Mutations in an antibody Fv modelled against the ribosomal processing cysteine protease Prp

The target was Prp from Eubacteriales: MINRIEFFKSGDMLTGFECKGHTGFADEGNDVLCAFISSACYLTANTITDVIKLDARASASDGYMSLRIKSSPEKAQDILNGLVLHMTELQKDYPQNIKVTISEV

The starting Fv, numbered sequentially along each chain, was: VH: EVKLQQSGAELVKPGASVKLSCTASGFTSRAGLLHWVKQRPGQGLEWIGRIFPALALAKYDPKFQGKATITVDMYSNIAYLRLTSLTSEDTAVYYCGRPFDEASRSLWGAGTTVTVSS VL: DIELTQSPSSVPVTLGESVSISCRSSTSSNDFDGDYLLYWFLQRPGQSPQLLIYYASKLASGVSDRFSGSGSGTDFTLRISRVEAGDFGVYYCLQADLHQDTFGSGTKLEIK

This is the structural model for those sequences.
Amino acid sequence: MINRIEFFKSGDMLTGFECKGHTGFADEGNDVLCAFISSACYLTANTITDVIKLDARASASDGYMSLRIKSSPEKAQDILNGLVLHMTELQKDYPQNIKVTISEV
Amino acid sequence: EVKLQQSGAELVKPGASVKLSCTASGFTSRAGLLHWVKQRPGQGLEWIGRIFPALALAKYDPKFQGKATITVDMYSNIAYLRLTSLTSEDTAVYYCGRPFDEASRSLWGAGTTVTVSS
Amino acid sequence: DIELTQSPSSVPVTLGESVSISCRSSTSSNDFDGDYLLYWFLQRPGQSPQLLIYYASKLASGVSDRFSGSGSGTDFTLRISRVEAGDFGVYYCLQADLHQDTFGSGTKLEIK
């Protein structure tokens, strides 16, 4: 099972992310890893929408989360870069289960 | 066997509170969202809220803010729905479920009937 | 805030016919990756809901390919080909979001 997180950027600024992974009736090992990933994504999305209060489109379901900032993303750069760091560190520990990419939009 | 087992029917008086349970067996659910849904007799489905079990992080439809509280016990794999200040409007069947799955399976409890009667 | 309106509210159908059911969302936007978190469920009398379609167009596990979903933005359609006896019940769309999910108003499929 591959958990994929794709970050989006415009120039030098991150503008959002999309996280996809299988979260069905997982065994214990996969359940824990999915929980780590989902927890970090929720922290990031809730911080951007409810704490920083940027204008953003965010969606979530089992095994899915996406967030796209509609306004200036400047105030979200620290939290988004924190998520990038977090996920790339997890990828080092779980290279068969996590794929992190960054794409220009 | 993978299933969600819901607690039994409840007959309660107006103004009281009730706590419904939903027990997951045959799987772990730290990352999967657990949802609660209301259906009044002869009416459609109403989404109450959901919980992310790993953080006990719940979200609610605004209509249910202050009415419903969703909690989870991670160690027993039991989720709860507490309803307060019951009125006849709360008479319904309440479902727990994991209605969405990227692997295209969903899981629902059989529902718990709550009847609010004087 | 988000409202999902289904049409028709009920539709009588003869076995073997095909039928389409509409779901319209009050929230208008194209999603990021073209994946809409829109789902279709069937609830047969006295039963829990059953997932049919996820991400607007993808068939749930074990569901007949007589069911198909389509649409984008705010307008979505469920199509049922060659209706069978087991297809009767109430169909619901649902839109998932970060802060809340919303069920559609429901469409009852009944025998003509």

All structures and changes in binding described here were computed, and none was measured.

Light-chain Leu98Pro, in CDR-L3, was expected to reduce affinity greatly. The leucine had rested against target Tyr42 and Ala58, whereas the mutant could not be placed reliably on the target. Proline has less reach and restricts the backbone, so it may have both removed hydrophobic contact and distorted the loop. The starting design remained the reference.

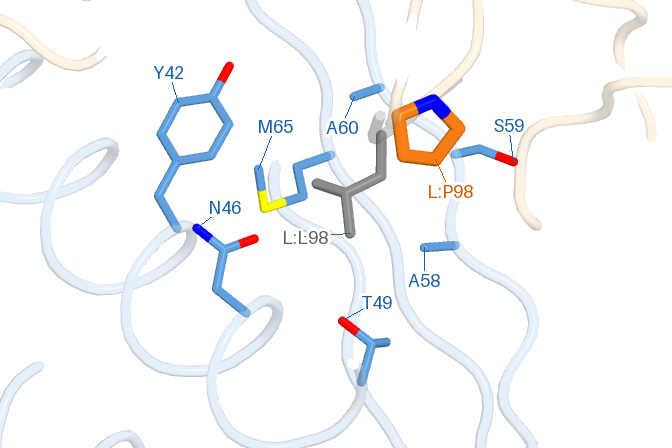
Light-chain Leu98Pro near target Tyr42 and Ala58, with the old side chain gray, the new one orange and target residues blue. These views use one predicted model apiece and draw its polar contacts as dashes; the discussion ignores those that don't recur across predictions.

Light-chain Tyr39Ile, in CDR-L1, left the modelled interaction essentially unchanged and was not adopted. The tyrosine's hydrogen bond to target Ser61 disappeared, and isoleucine made no lasting contact in its place. That bond was apparently dispensable, or was offset by new contacts elsewhere, such as light-chain Phe32 against target Leu67.

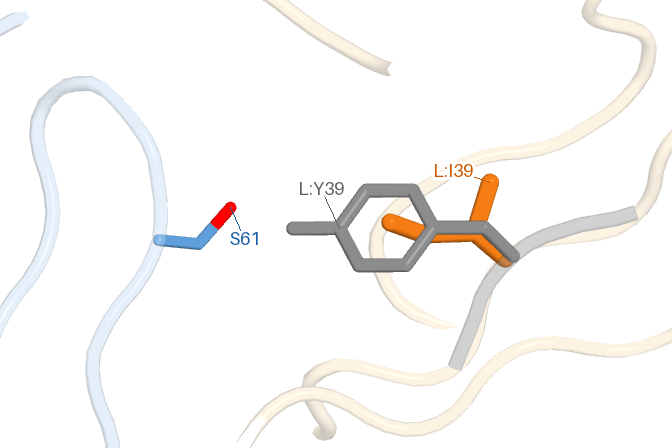
Light-chain Tyr39Ile beside target Ser61.

Heavy-chain Phe100Met, in CDR-H3, was expected to enhance affinity, and this mutant became the reference. Both side chains only grazed target Ser61 and Asp62, and heavy-chain Asp101 lost a hydrogen bond to the backbone of target Gly24. The contacts did not explain the gain, although flexible methionine may have fitted more easily than a rigid ring.

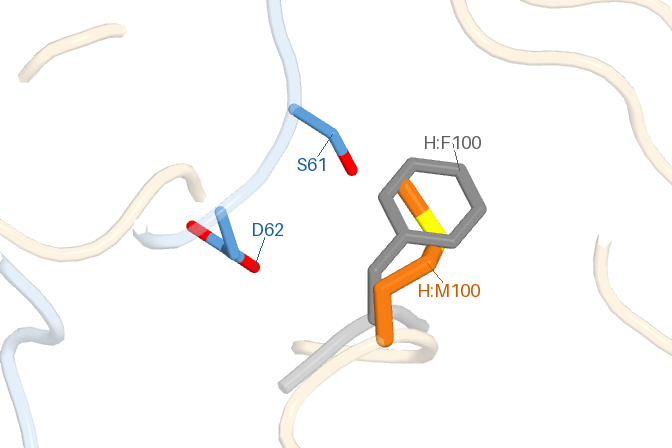
Heavy-chain Phe100Met with target Ser61 and Asp62.

With light-chain Tyr39Arg, the modelled interaction became weaker, and the mutation was dropped. Arginine still hydrogen-bonded to target Ser61, but light-chain Asp35 lost its salt bridge to target Lys20 and light-chain Leu37 no longer lay against Ser61. Since isoleucine had been tolerated without the hydrogen bond, disturbance of neighbouring residues by the long, charged side chain seemed the likelier cause.

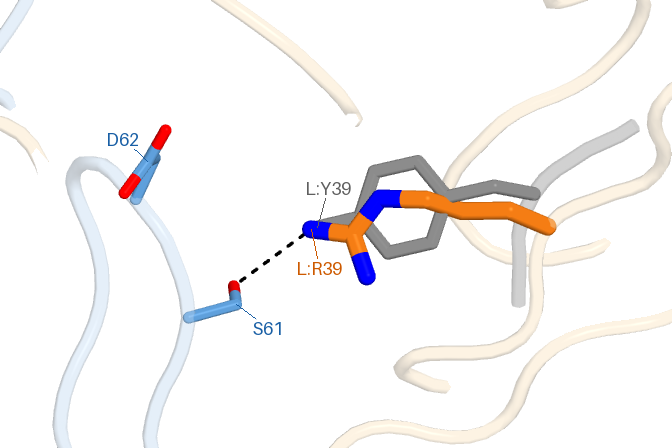
Light-chain Tyr39Arg near target Ser61 and Asp62.

Heavy-chain Ala31Asp/light-chain Leu98Lys was expected to hurt severely and was rejected. No dependable binding mode remained. In the reference, the CDR-H1 alanine had contacted target Cys34 and Ala35 and made a backbone hydrogen bond to target Asp31. The mutant put an acid beside that aspartate and a charge in place of the leucine at target Tyr42, and either could have been responsible.

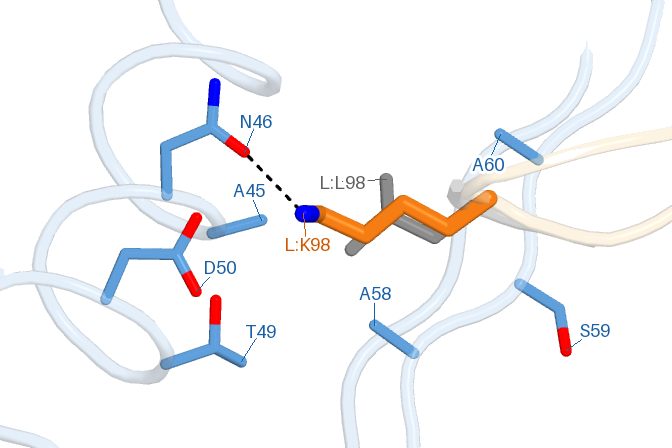
Light-chain Leu98Lys among target Ala45, Asn46, Thr49, Asp50 and Ala58.

For heavy-chain Arg98Thr/light-chain Asp97Val, predicted affinity fell steeply, so the reference stood. The CDR-H3 arginine had only brushed target Thr23, Gly24 and Phe25, while the CDR-L3 aspartate had formed a salt bridge with target Arg57. Valine could not supply that pairing, and the arginine may also have supported its own loop, but the complex was too uncertain to separate these effects.

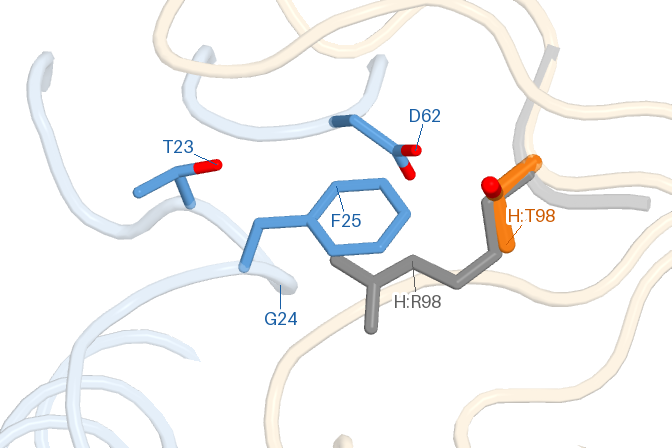
Heavy-chain Arg98Thr near target Thr23, Gly24, Phe25 and Asp62.

Heavy-chain Arg30Lys/light-chain Ala96Leu made the modelled interaction much weaker and was discarded, having given no credible complex. The CDR-H1 arginine had formed salt bridges with target Glu28 and Asp31, and the CDR-L3 alanine had sat just within reach of target Ala60 and Ser61. Lysine kept the charge but not arginine's broad hydrogen-bonding group, and leucine may have been too bulky.

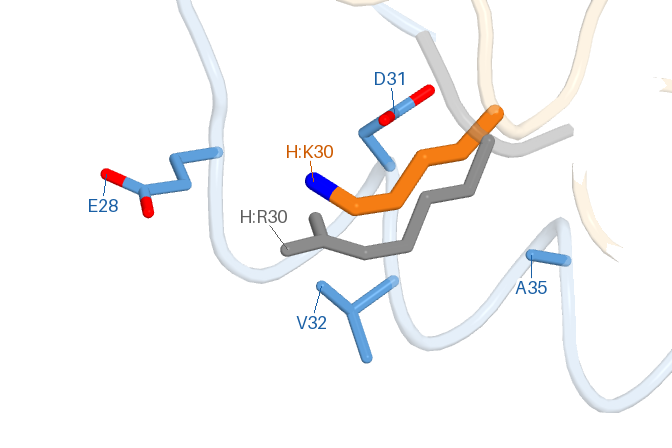
Heavy-chain Arg30Lys with target Glu28, Asp31, Val32 and Ala35.

Light-chain Asn30Tyr/Asp35His, both in CDR-L1, was expected to reduce affinity sharply and was not kept. The asparagine had hydrogen-bonded to target Tyr64, and the aspartate had paired with target Lys20. With rings replacing both compact polar groups, the Fv found no well-defined position, perhaps because of crowding.

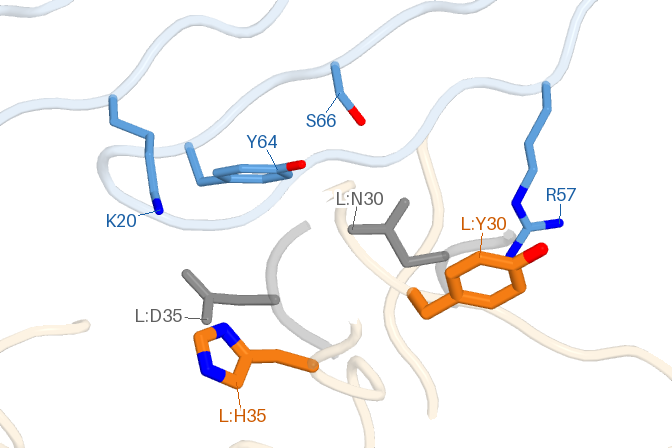
Light-chain Asn30Tyr/Asp35His near target Lys20, Arg57, Tyr64 and Ser66.

The modelled interaction weakened with light-chain Ser29Arg/Leu98Val, which was set aside. The CDR-L1 serine had made a backbone hydrogen bond to target Ser59, whereas arginine lay against the like-charged target Arg57. The shorter valine touched target Ala58, Ser59 and Ala60 but no longer reached Tyr42. Repulsion and lost hydrophobic contact were both plausible causes.

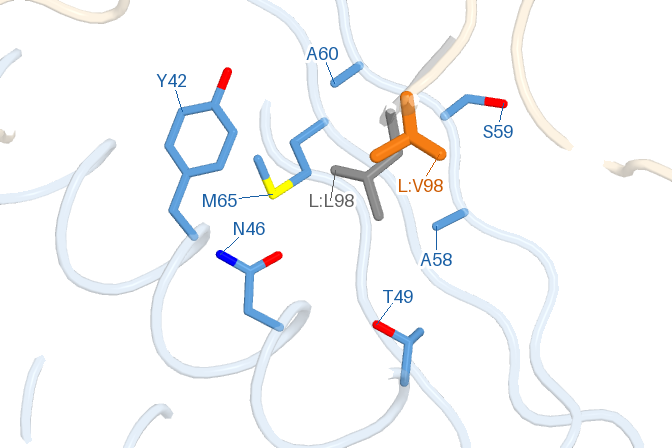
Light-chain Leu98Val with target Tyr42, Ala58, Ser59 and Ala60.

Heavy-chain Leu33Ile/light-chain Leu98Asp was expected to hurt badly, and the reference was retained. The CDR-H1 leucine had lain against target Ser61 and Asp62, with a backbone hydrogen bond to the latter. The mutant's placement was unreliable. Putting a carboxylate at the largely nonpolar site by target Tyr42 was the more drastic change, though isoleucine's branching could also have mattered.

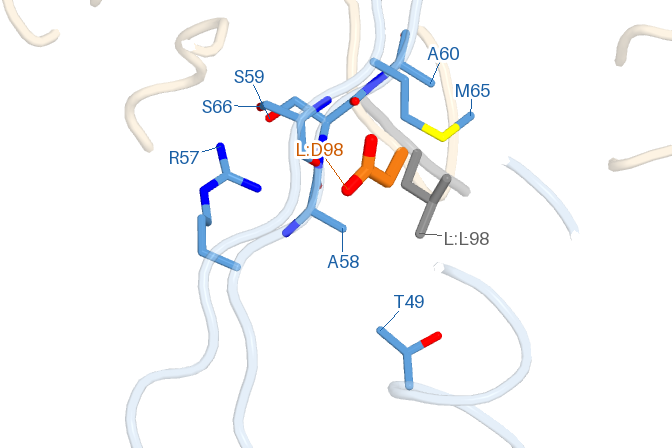
Light-chain Leu98Asp, laid onto the reference pose, near target Thr49, Ala58, Ala60 and Met65.

Light-chain Asp35Ile/Asp97Glu strengthened the modelled interaction and was carried forward as the reference. At position 35, the salt bridge to target Lys20 gave way to packing against Lys20 and Tyr64, which suggested that the lysine's aliphatic stem and the tyrosine ring could accommodate a hydrophobic partner. At position 97, a salt bridge to target Arg57 was exchanged for a hydrogen bond to Ser59. Neither mutation was tested alone.

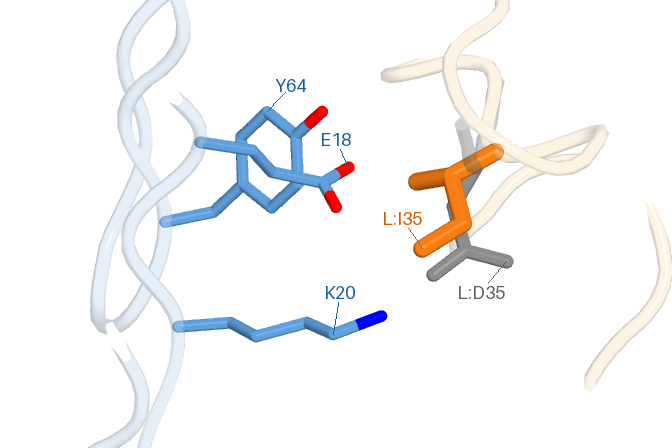
Light-chain Asp35Ile beside target Glu18, Lys20 and Tyr64.

A large loss of affinity was predicted for heavy-chain Ala31Thr/light-chain Leu98Lys, which was rejected. The alanine had contacted target Asp31, Cys34 and Ala35, while the leucine had packed against target Tyr42, Ala45 and Ala58 and shared a main-chain hydrogen bond with Ala58. No convincing complex formed. Both Leu98Lys mutants had fared this way, casting suspicion on the lysine without isolating it.

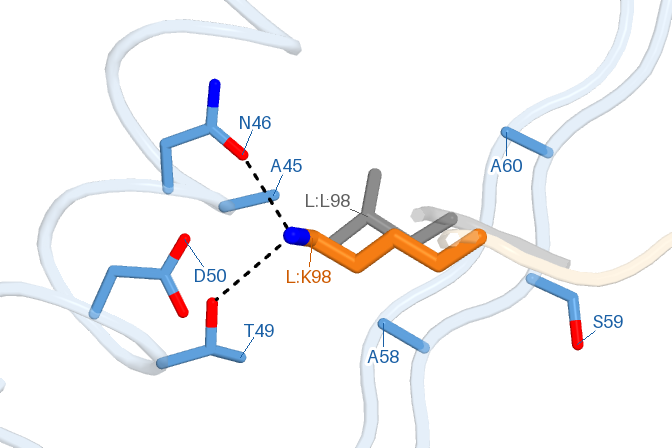
Light-chain Leu98Lys near target Ala45, Asn46, Thr49, Asp50 and Ala58.

Heavy-chain Ala31Asn/light-chain Asp33Ser was expected to help, and it replaced the reference. Asparagine hydrogen-bonded to both the side chain and backbone of target Asp31 and kept the contact with Ala35. In CDR-L1, the aspartate had been close to target Glu6 and Glu18, whereas serine hydrogen-bonded to Glu18 and Tyr64. Elsewhere, heavy-chain Lys59 gained a salt bridge to target Asp50. Both mutations offered a neutral donor to an acidic surface, and either or both may have contributed.

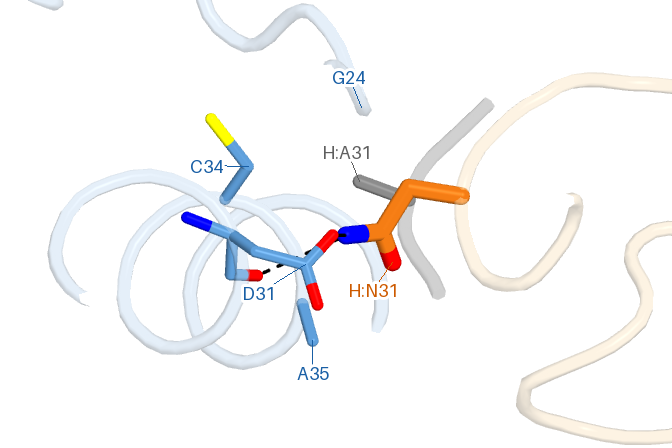
Heavy-chain Ala31Asn with target Gly24, Asp31, Cys34 and Ala35.

Light-chain His99Asn, in CDR-L3, made no appreciable difference to predicted affinity and was not taken up. Histidine had hydrogen-bonded to target Thr49, while the shorter asparagine only skimmed target Asn46 and Asp50. The bond to Thr49 therefore seemed to contribute little.

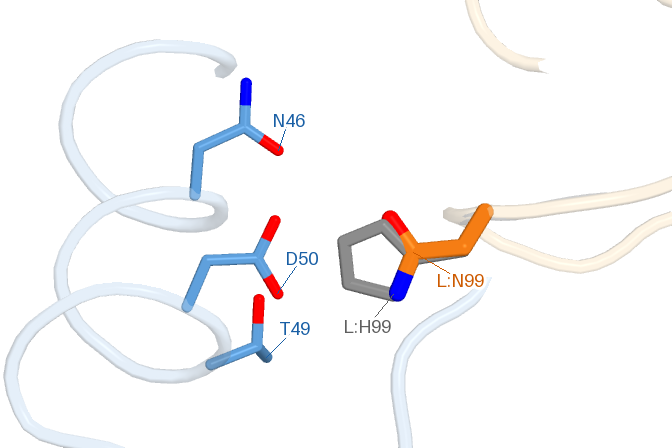
Light-chain His99Asn near target Asn46, Thr49 and Asp50.

Heavy-chain Leu33Asp/light-chain Leu98Tyr was expected to reduce affinity and was not retained. Aspartate preserved the backbone hydrogen bond to target Asp62 but brought like charges together and lost the packing on Ser61. Tyrosine kept the leucine's contacts, extended them to target Ser59, Ala60 and Met65, and hydrogen-bonded to Asn46. However, heavy-chain Lys59 and light-chain Glu97 and His99 lost polar contacts, so the cost may have come from repulsion, the larger ring or both.

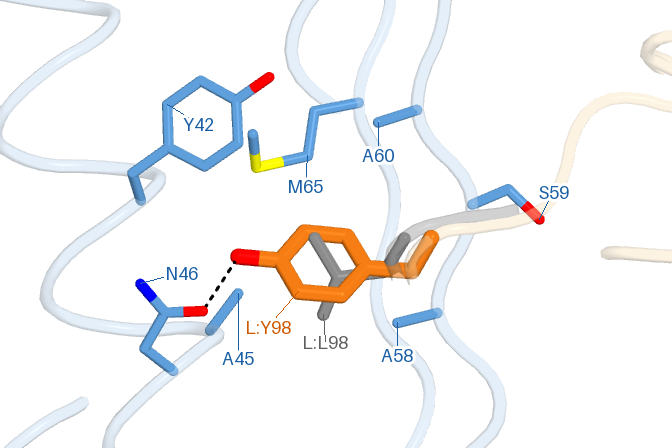
Light-chain Leu98Tyr among target Tyr42, Ala45, Asn46, Ala58 and Met65.

Under light-chain Leu37Ser/Ala96His, the modelled interaction became far weaker, and the reference was kept. Leu37, in CDR-L1, had covered target Ser59, Ala60, Ser61 and Tyr64, and Ala96 had sat at the edge of the same strand. The mutant had no trustworthy binding mode, possibly because serine left this surface uncovered or histidine crowded it.

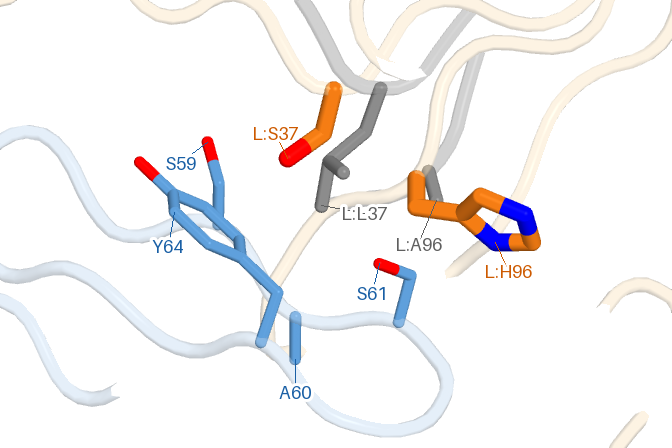
Light-chain Leu37Ser/Ala96His with target Ser59, Ala60, Ser61 and Tyr64.

Light-chain Leu37Gly/Tyr55Trp was expected to hurt and was passed over. Glycine kept none of the leucine's contacts, and the CDR-L2 tryptophan, like the tyrosine before it, made only glancing contact near target Gly63 and Tyr64. Light-chain Ser33 and Ile35 also lost contacts with target Glu18 and Tyr64, respectively, suggesting that CDR-L1 had shifted.

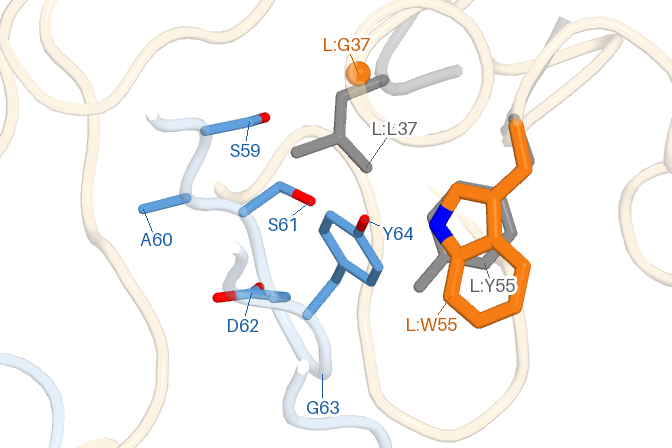
Light-chain Leu37Gly/Tyr55Trp along target Ser59 to Tyr64.

Predicted affinity declined with light-chain Leu37Glu/Tyr39Phe, and the reference was unchanged. Glutamate still touched target Ser59 and Tyr64 and hydrogen-bonded to Ser61, but lost Ala60. Phenylalanine lacked the hydroxyl that had bonded to Ser61. Because that bond had seemed dispensable earlier, the charge at position 37 was the likelier cause.

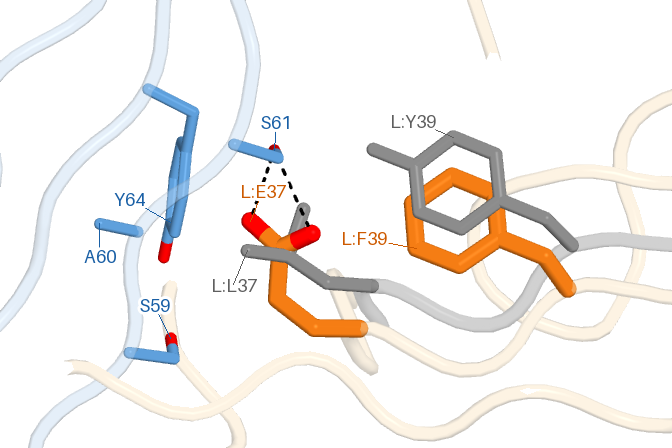
Light-chain Leu37Glu/Tyr39Phe near target Ser59, Ala60, Ser61 and Tyr64.

The best design overall carried heavy-chain Ala31Asn/Phe100Met and light-chain Asp33Ser/Asp35Ile/Asp97Glu. It was expected to bind much more strongly than the starting Fv, although its modelled interface was only moderately certain.

Its sequence was: VH: EVKLQQSGAELVKPGASVKLSCTASGFTSRNGLLHWVKQRPGQGLEWIGRIFPALALAKYDPKFQGKATITVDMYSNIAYLRLTSLTSEDTAVYYCGRPMDEASRSLWGAGTTVTVSS VL: DIELTQSPSSVPVTLGESVSISCRSSTSSNDFSGIYLLYWFLQRPGQSPQLLIYYASKLASGVSDRFSGSGSGTDFTLRISRVEAGDFGVYYCLQAELHQDTFGSGTKLEIK

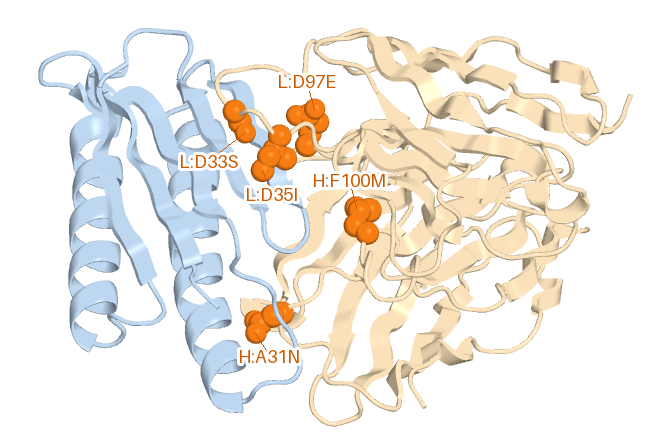
The final complex, with the target pale blue, the Fv pale orange and side chains that differ from the start as orange spheres.

Taken together, the predictions favored hydrophobic coverage of the target's Ala58 to Tyr64 stretch and the helix bearing Tyr42. Leucine was preferred at light-chain 37 and 98 and heavy-chain 33, since every mutant replacing one had lower predicted affinity, though only Leu98Pro was tested alone. Heavy-chain Phe52 and Leu57, never varied, also covered Tyr42. Around this core, the favored design placed neutral donors at heavy-chain 31 and light-chain 33, facing target Asp31 and Glu18, and a hydrophobic residue at light-chain 35, against target Lys20 and Tyr64. It paired heavy-chain Arg30 and Lys59 with target Asp31 and Asp50, and light-chain Glu97 with target Arg57. Methionine was preferred to phenylalanine at heavy-chain 100, while the hydrogen bonds from light-chain 39 and 99 appeared optional.

The predictions disfavored proline at light-chain 98 and arginine at light-chain 39. On the less direct evidence of paired mutations, they also argued against charged or smaller residues in place of the core leucines, bulk at light-chain 96, and like charges beside target Asp31, Arg57 or Asp62.